Design review of an antibody Fv against murein peptide ligase

The starting design is an antibody Fv that sits with all three heavy-chain CDRs and two light-chain CDRs against a segment of gammaproteobacterial murein peptide ligase. Every statement about binding here comes from a prediction, and the structures too are computed, not measured.

Target sequence: MHIHILGICGTFMGSLAILARAKGHKVTGSDANVYPPMSTLLENQGIELIEGYDPQQLEPAPDMVIIGNAMTRGNPCVEAVLEKGLPYTSGHNVT

Starting design: VH: EVQLVQSGAEVKKPGESLKISCKGSGYSDTHQAIGWVRQMPGKGLEWMGYIYFHGGRTRYSEKFKVQVTISADKSISTAYLQWSSLKASDTAMYYCARRPPPVRSGTGYAVWGQGTLVTVSS VL: DIVMTQTPLSLSVTPGQPASISCRSSQSLTYTDGKSELHWYLQKPGQSPQLLIYEASNRASGVPDRFSGSGSGTDFTLKISRVEAEDVGVYYCMQDYGTLATFGQGTKVEIK

Co-folded model of the target and the binder:
Amino acid sequence: MHIHILGICGTFMGSLAILARAKGHKVTGSDANVYPPMSTLLENQGIELIEGYDPQQLEPAPDMVIIGNAMTRGNPCVEAVLEKGLPYTSGHNVT
Amino acid sequence: EVQLVQSGAEVKKPGESLKISCKGSGYSDTHQAIGWVRQMPGKGLEWMGYIYFHGGRTRYSEKFKVQVTISADKSISTAYLQWSSLKASDTAMYYCARRPPPVRSGTGYAVWGQGTLVTVSS
Amino acid sequence: DIVMTQTPLSLSVTPGQPASISCRSSQSLTYTDGKSELHWYLQKPGQSPQLLIYEASNRASGVPDRFSGSGSGTDFTLKISRVEAEDVGVYYCMQDYGTLATFGQGTKVEIK
């Protein structure tokens, strides 16, 4: 299953990403800033990272989008998820 | 049509610097990674690293991460491979290749440049 | 790094005969949905590498159906059902399952 995580470099989202990868899912994600030590940890686990929230990163659609707890309405990727009706969940109540 | 066009062959001496280029066309600049591959004379392919165009973020094979610098100028759709001080052992063919962004990846490196021959000799 | 091991390293084939190339990875390249990040390339003499097979079994555009790929996990195979003169060159498997891609050593295919 392809899981894409918005806000992936946070400690909670990063840990979730590593767990999903260990279960054999394809894991990708993005953050406003991609920085060590979390970026190094994620990449060492085979998780490819995108800097920024260009909504084209959701094409083709992943099987599931996880919206990080700091993500808000107005974020281009969050808006694209809602507008396109992509499958999503959050670590916190995004809605 | 997606194309990658590399700069011409280079003949250099040990200790000289060099920057070779890979210019892309026929695709959107927003969702690409350009990888660099070395092929020493008579040897196999070696993946060196990549640059993700829209953040400038690079990732290197451990073997190459202190040997070369990968960079890009997204305004002209061009990636670069650069040495600060060439060695004779840098004599090789160098290819660039395009990989789609992670969320669009399914084909690996599907489009390749024609190669740039670098000869380093005293 | 994920190590890719090809066998054989060299293969001499009579025209019209089949050929088979094995590629083994040091860890699984296969996601839970069955997709594998294992690709096959051909480098003909004097040319750039070209994609033959992506995701273990899908032929790239324009690749003849005599080429087929199979396998999952750590074991992958490229088969040529009937080798032709234009098939000579070096065949490479490559993984991009990790963010650090790696190639196999290559298998040189010659006509005998």

Residues are numbered sequentially along each chain, not by an antibody scheme. Heavy R57 and R59 form salt bridges with target E43, and heavy R99 forms one with target E48. Heavy Y52 rests on target I50, while the CDR-H3 tip, heavy P102 to S105, spreads across target H2, K26, T28, P60 and their neighbours. Light Y31 and T32 cover target G24 to K26, light Y97 hydrogen-bonds to target R21, and light T99 lies against target G46.

Trial 1 changes heavy A to P at position 33, heavy H to N at position 54 and light A to L at position 101. Together they are predicted to compromise affinity severely. Neither alanine has a steady target contact, and heavy H54 only grazes target E51, so the contacts do not explain why the variant cannot be placed reliably. The starting design remains the baseline.

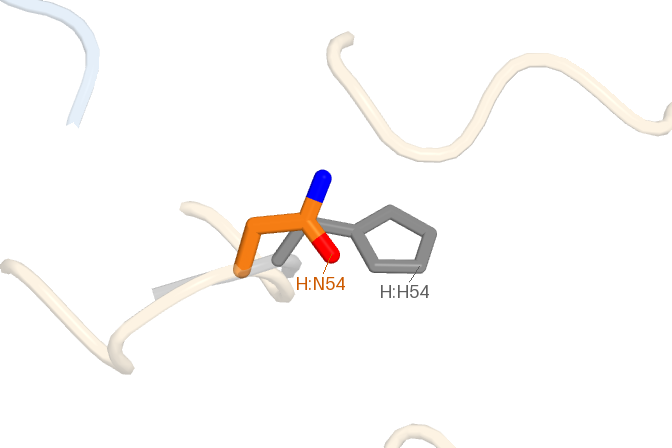
Heavy H to N at position 54 is laid onto the starting pose, with the old side chain gray, the new one orange and no target residue (blue in other close-ups) near enough to draw. These views use one predicted model apiece and draw its polar contacts as dashes; only those that persist from model to model count as bonds in the text.

Trial 2 changes heavy D to F at position 29, heavy H to N at position 54 and light T to L at position 99. The set is predicted to be affinity-enhancing. Heavy N54 hydrogen-bonds to the backbone of target E51, which the histidine only brushes. Light L99 gives up a hydrogen bond to the target E43 backbone but lays its larger nonpolar side chain across target E43, G46 and E48. Heavy position 29 has no steady contact either way. Elsewhere, heavy Y52 gains packing against target E48 and heavy R104 loses target E59. The new bond and broader packing may both help, though neither is isolated. All three substitutions enter the baseline.

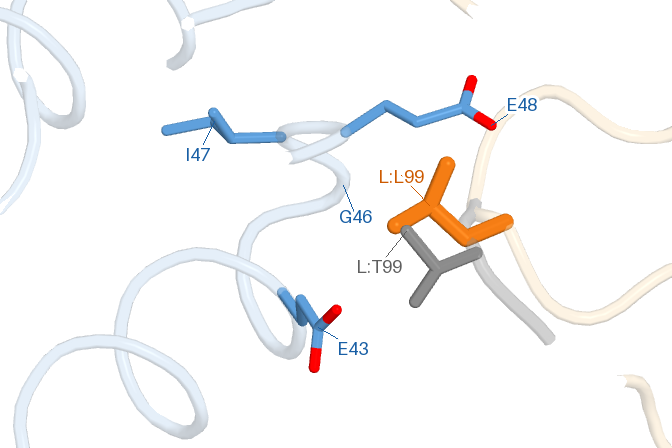
Light T to L at position 99 is shown with target E43, G46, I47 and E48.

Trial 3 changes heavy P to E at position 102, heavy G to A at position 106 and light L to Y at position 99, giving a far weaker predicted binder than the baseline. Beforehand, heavy P102 lies against target E48 and I50, heavy G106 skims target K26, and light L99 also meets target E48. The variant has no dependable pose. A glutamate beside an acidic target residue may be repelled, and tyrosine may crowd the leucine's site, but the effects cannot be separated.

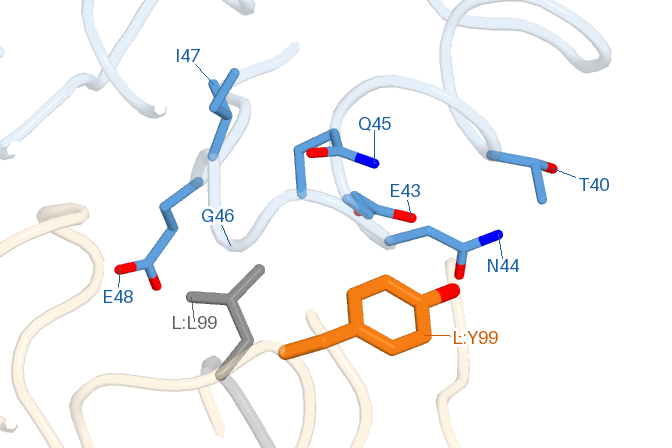
Light L to Y at position 99 is laid onto the baseline pose near target E43, G46 and E48.

In trial 4, light G to D at position 98 is predicted to reduce affinity sharply. The glycine makes only glancing contact with target R21 and G46, yet the variant's placement is uncertain. Losing glycine's backbone freedom might disturb CDR-L3 in this particular sequence; the contacts themselves offer no explanation.

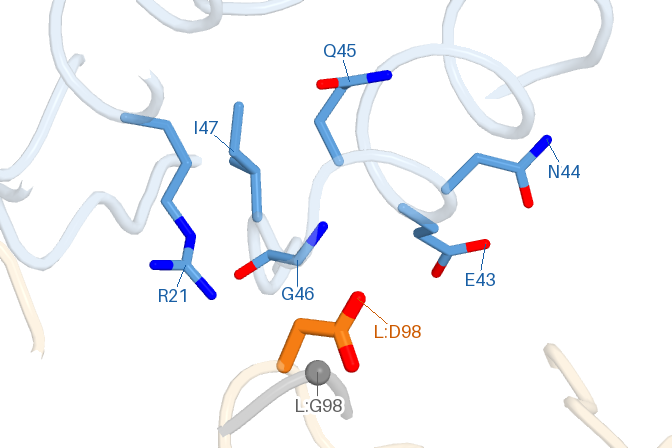
Light G to D at position 98 is laid onto the baseline pose near target R21 and G46.

Trial 5 makes three heavy substitutions: R to Q at position 59, V to M at position 103 and R to K at position 104. The prediction is strongly affinity-reducing. In the baseline, heavy R59 leans on target E43 and hydrogen-bonds to target N44, heavy V103 sits among target H2, H4 and Q57, and heavy R104 touches target P60. No reliable complex emerges. Removing positive charge near target E43 is one possible cause.

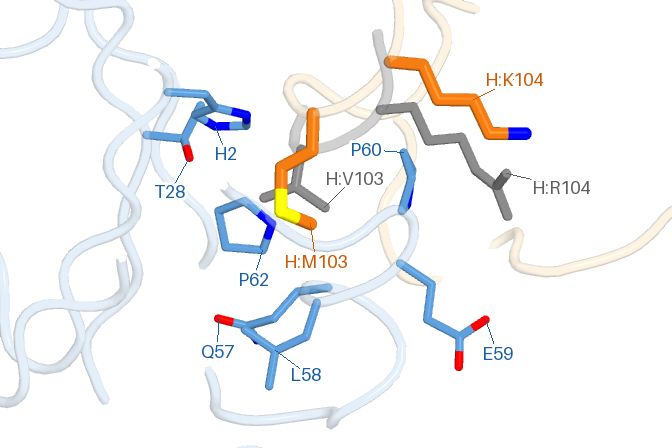
Heavy V to M at position 103 and R to K at position 104 appear with target H2, Q57 and P60.

Trial 6, with heavy R to Y at position 57, gives a much weaker predicted binder than the baseline. The arginine pairs with target E43, hydrogen-bonds to the target L49 backbone and lies along target V34 and L49. The Fv now adopts a different pose, with the tyrosine against target Y53 and P76. This suggests that arginine's charge and reach help hold the original orientation.

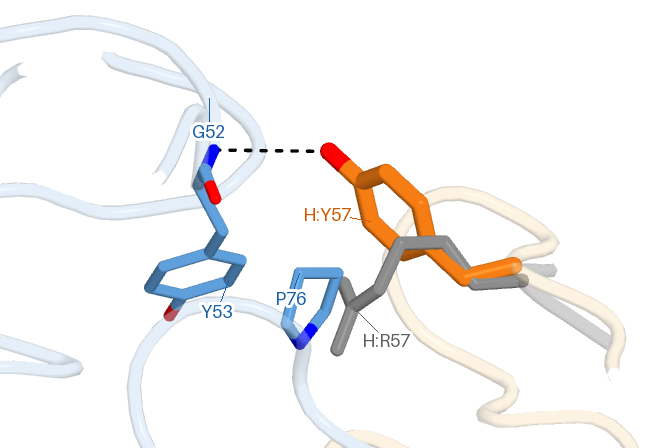
Heavy R to Y at position 57 appears with target G52, Y53 and P76, the baseline laid onto the variant's pose.

Trial 7 changes heavy Y to W at position 52, heavy R to K at position 99 and light E to K at position 37. These are predicted to cost a great deal of affinity. In the baseline, target E48 takes a hydrogen bond from heavy Y52 and a salt bridge from heavy R99, while light E37 pairs with target K26. The variant finds no convincing pose, plausibly because it alters both partners of target E48 and sets a positive charge opposite target K26.

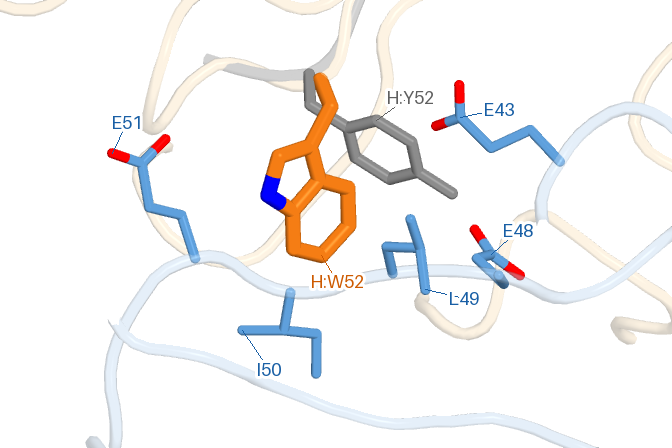
Heavy Y to W at position 52 is laid onto the baseline pose near target E48, L49 and I50.

Trial 8 changes heavy N to Y at position 54, heavy R to Y at position 57 and heavy R to Q at position 104. The computed effect is strongly affinity-reducing. The backbone hydrogen bonds to target E51 and L49 disappear, as does the salt bridge to target E43. In a different pose, heavy Y54 meets target A32, G52 and Y53, heavy Y57 meets target P76, and heavy Q104 grazes target N69. Trial 6 suggests that heavy Y57 could be enough to cause this.

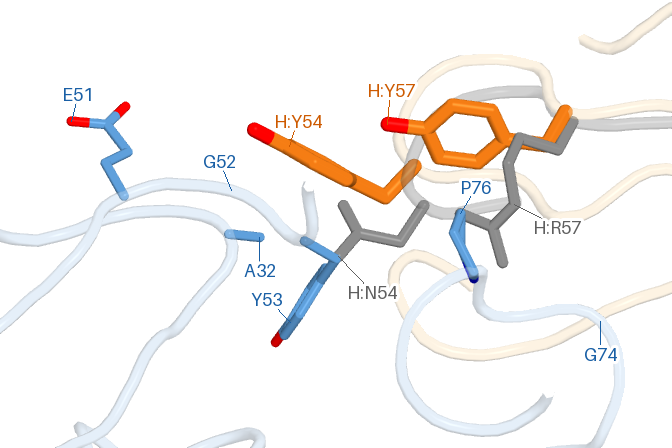
Heavy N to Y at position 54 and R to Y at position 57 appear with target A32, Y53 and P76, the baseline laid onto the variant's pose.

In trial 9, the Fv with heavy R to Y at position 99 is expected to bind far more weakly than the baseline. Neutral tyrosine cannot replace the arginine's salt bridge to target E48, and the variant has no well-defined placement. That charge pair appears to be an anchor.

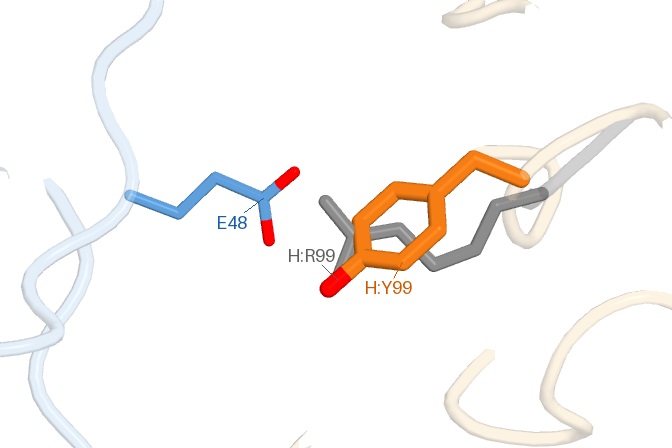
Heavy R to Y at position 99 is laid onto the baseline pose beside target E48.

Trial 10 changes heavy Y to N at position 52, heavy R to M at position 57 and light L to K at position 99. The combination greatly compromises predicted affinity. All three original residues engage target E43 or E48, and no trustworthy pose survives their replacement. Methionine can supply neither the arginine's salt bridge nor its hydrogen bond to target L49, which probably contributes.

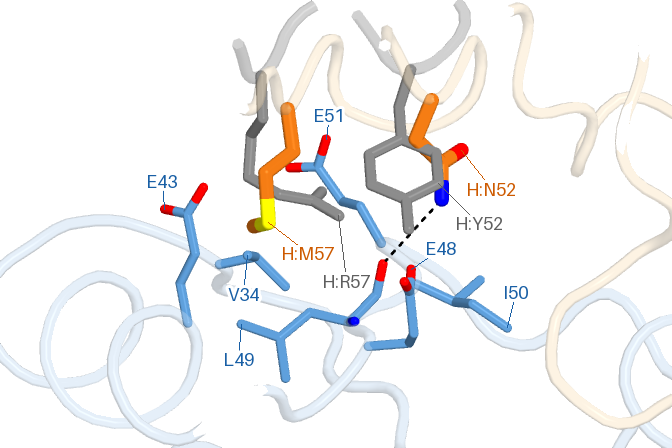
Heavy Y to N at position 52 and R to M at position 57 appear with target V34, E43, E48 and L49.

Trial 11 changes heavy G to P at position 108, light G to D at position 98 and light A to L at position 101. The prediction is affinity-enhancing. The contacts do not account for it: light D98 skims target R21 and G46 as the glycine does, the other two positions have no steady contact, and light T32 loses packing against target H25. An effect on loop shape is possible. Light D98 fares badly alone in trial 4, so its effect evidently depends on its companions. All three join the baseline.

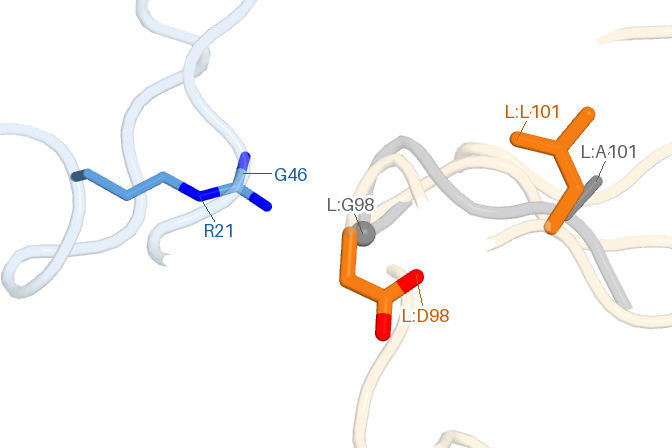
Light G to D at position 98 and A to L at position 101 appear with target R21 and G46.

Trial 12, with heavy Q to N at position 32, gives predicted binding comparable to the baseline. Neither amide holds a steady contact with the target, which may be why shortening the side chain matters little. The baseline keeps glutamine.

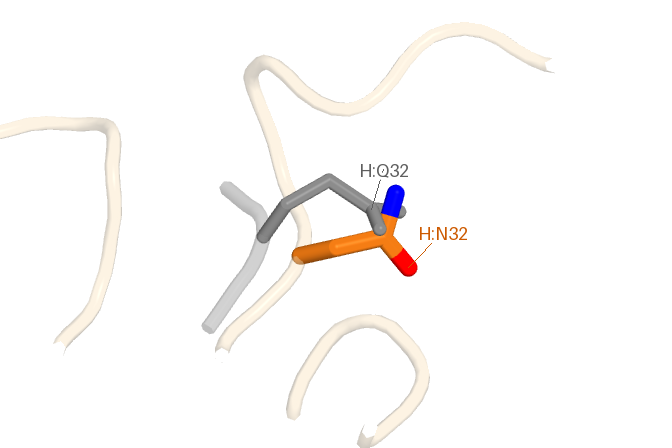
Heavy Q to N at position 32 is shown with no target residue near enough to draw.

In trial 13, heavy V to Y at position 103 is predicted to leave affinity about the same. Valine rests against target H2, H4, T28 and Q57, whereas tyrosine reaches target I50, Q56 and Q57. Heavy P102 also picks up target T28, and light L99 target I47. One patch of packing seems to be traded for another of similar worth, and valine stays.

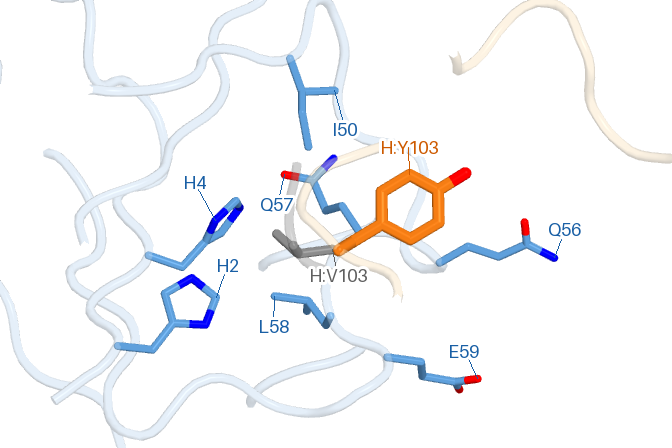
Heavy V to Y at position 103 appears with target H2, H4, I50, Q56 and Q57.

Trial 14 changes light Y to F at position 31, which is computed to be strongly affinity-reducing. The tyrosine lies on target H25 and K26 and hydrogen-bonds to target R21. Phenylalanine keeps the ring and lacks only the hydroxyl, yet the Fv can no longer be placed with confidence. The hydrogen bond therefore seems important.

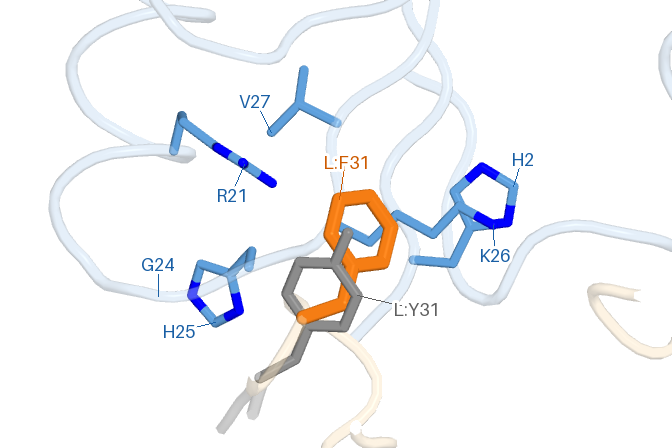
Light Y to F at position 31 is laid onto the baseline pose near target R21, H25 and K26.

Trial 15, with heavy A to P at position 33, gives a stronger predicted binder than the baseline. Alanine has no steady contact and proline only brushes target E48, while heavy P102 loses packing against target I50 and heavy V103 against target Q57. These contacts do not explain the gain. Proline may settle the end of CDR-H1, although its presence in the unfavorable trial 1 suggests that context matters. The substitution is carried forward.

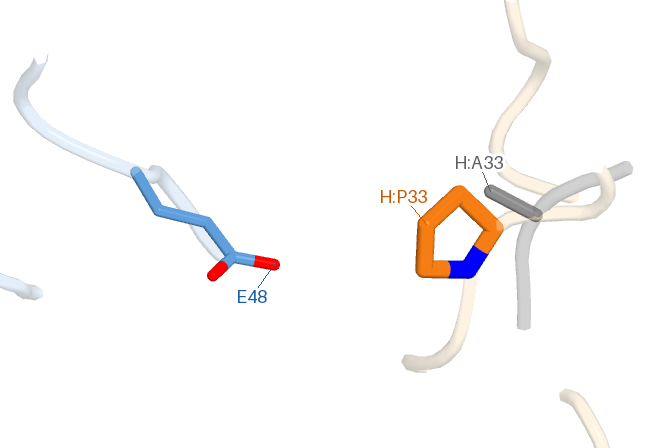
Heavy A to P at position 33 appears with target E48.

Trial 16 changes heavy R to K at position 57, heavy S to D at position 105 and light T to S at position 32. They are predicted to lower affinity greatly. Heavy K57 keeps the salt bridge to target E43 but loses target V34 and L49. Light S32 adds a hydrogen bond to the target G24 backbone and drops the one to target H25. Heavy D105 gains a salt bridge with target K26 and packing against target H2 and P60, where serine makes little contact. The losses may outweigh these gains, though no substitution is isolated. The baseline stands.

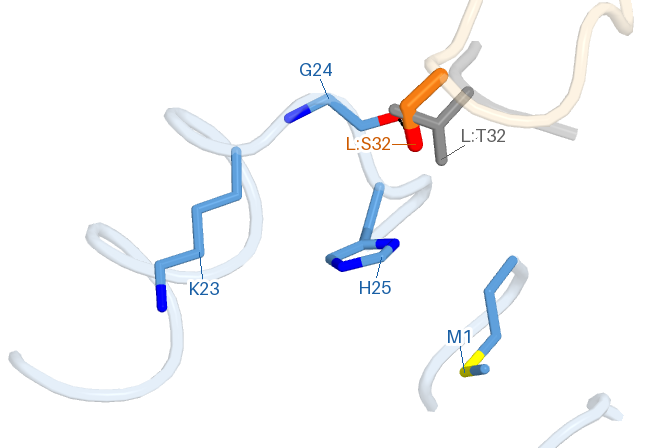
Light T to S at position 32 appears with target M1, K23, G24 and H25.

The best design comes from trial 15, with a confidently modelled interface and far better predicted binding than the start. It carries heavy F29, P33, N54 and P108, with light D98, L99 and L101.

Final design: VH: EVQLVQSGAEVKKPGESLKISCKGSGYSFTHQPIGWVRQMPGKGLEWMGYIYFNGGRTRYSEKFKVQVTISADKSISTAYLQWSSLKASDTAMYYCARRPPPVRSGTPYAVWGQGTLVTVSS VL: DIVMTQTPLSLSVTPGQPASISCRSSQSLTYTDGKSELHWYLQKPGQSPQLLIYEASNRASGVPDRFSGSGSGTDFTLKISRVEAEDVGVYYCMQDYDLLLTFGQGTKVEIK

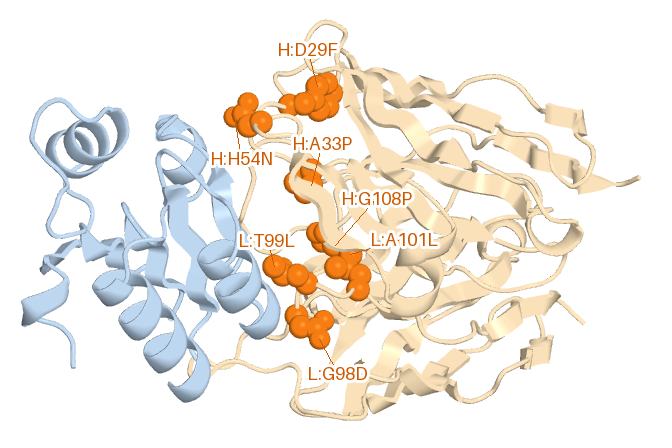
The whole final complex shows the target in pale blue, the binder in pale orange and the side chains that differ from the start as orange spheres.

The predictions favor arginines facing this target's acidic residues: heavy R57 for target E43 and the nearby L49 backbone, and heavy R99 for target E48. On the basic side they favor light Y31, with its ring on target H25 and K26 and its hydroxyl available to target R21. Single substitutions support all three choices. Grouped substitutions give less direct support for hydrogen-bonding side chains at heavy Y52, N54 and R59 and light T32, an acid at light E37 opposite target K26, and nonpolar packing from light L99.

Heavy position 103 accepts valine or tyrosine, and heavy position 32 either amide. Heavy P33 and P108 and light D98 and L101 contribute little direct contact and are best kept together. The predictions argue against replacing the anchoring arginines with tyrosine, removing the light Y31 hydroxyl or introducing light D98 alone. They also give no support to lysine as a stand-in for the interface arginines, although it is only tried alongside other changes.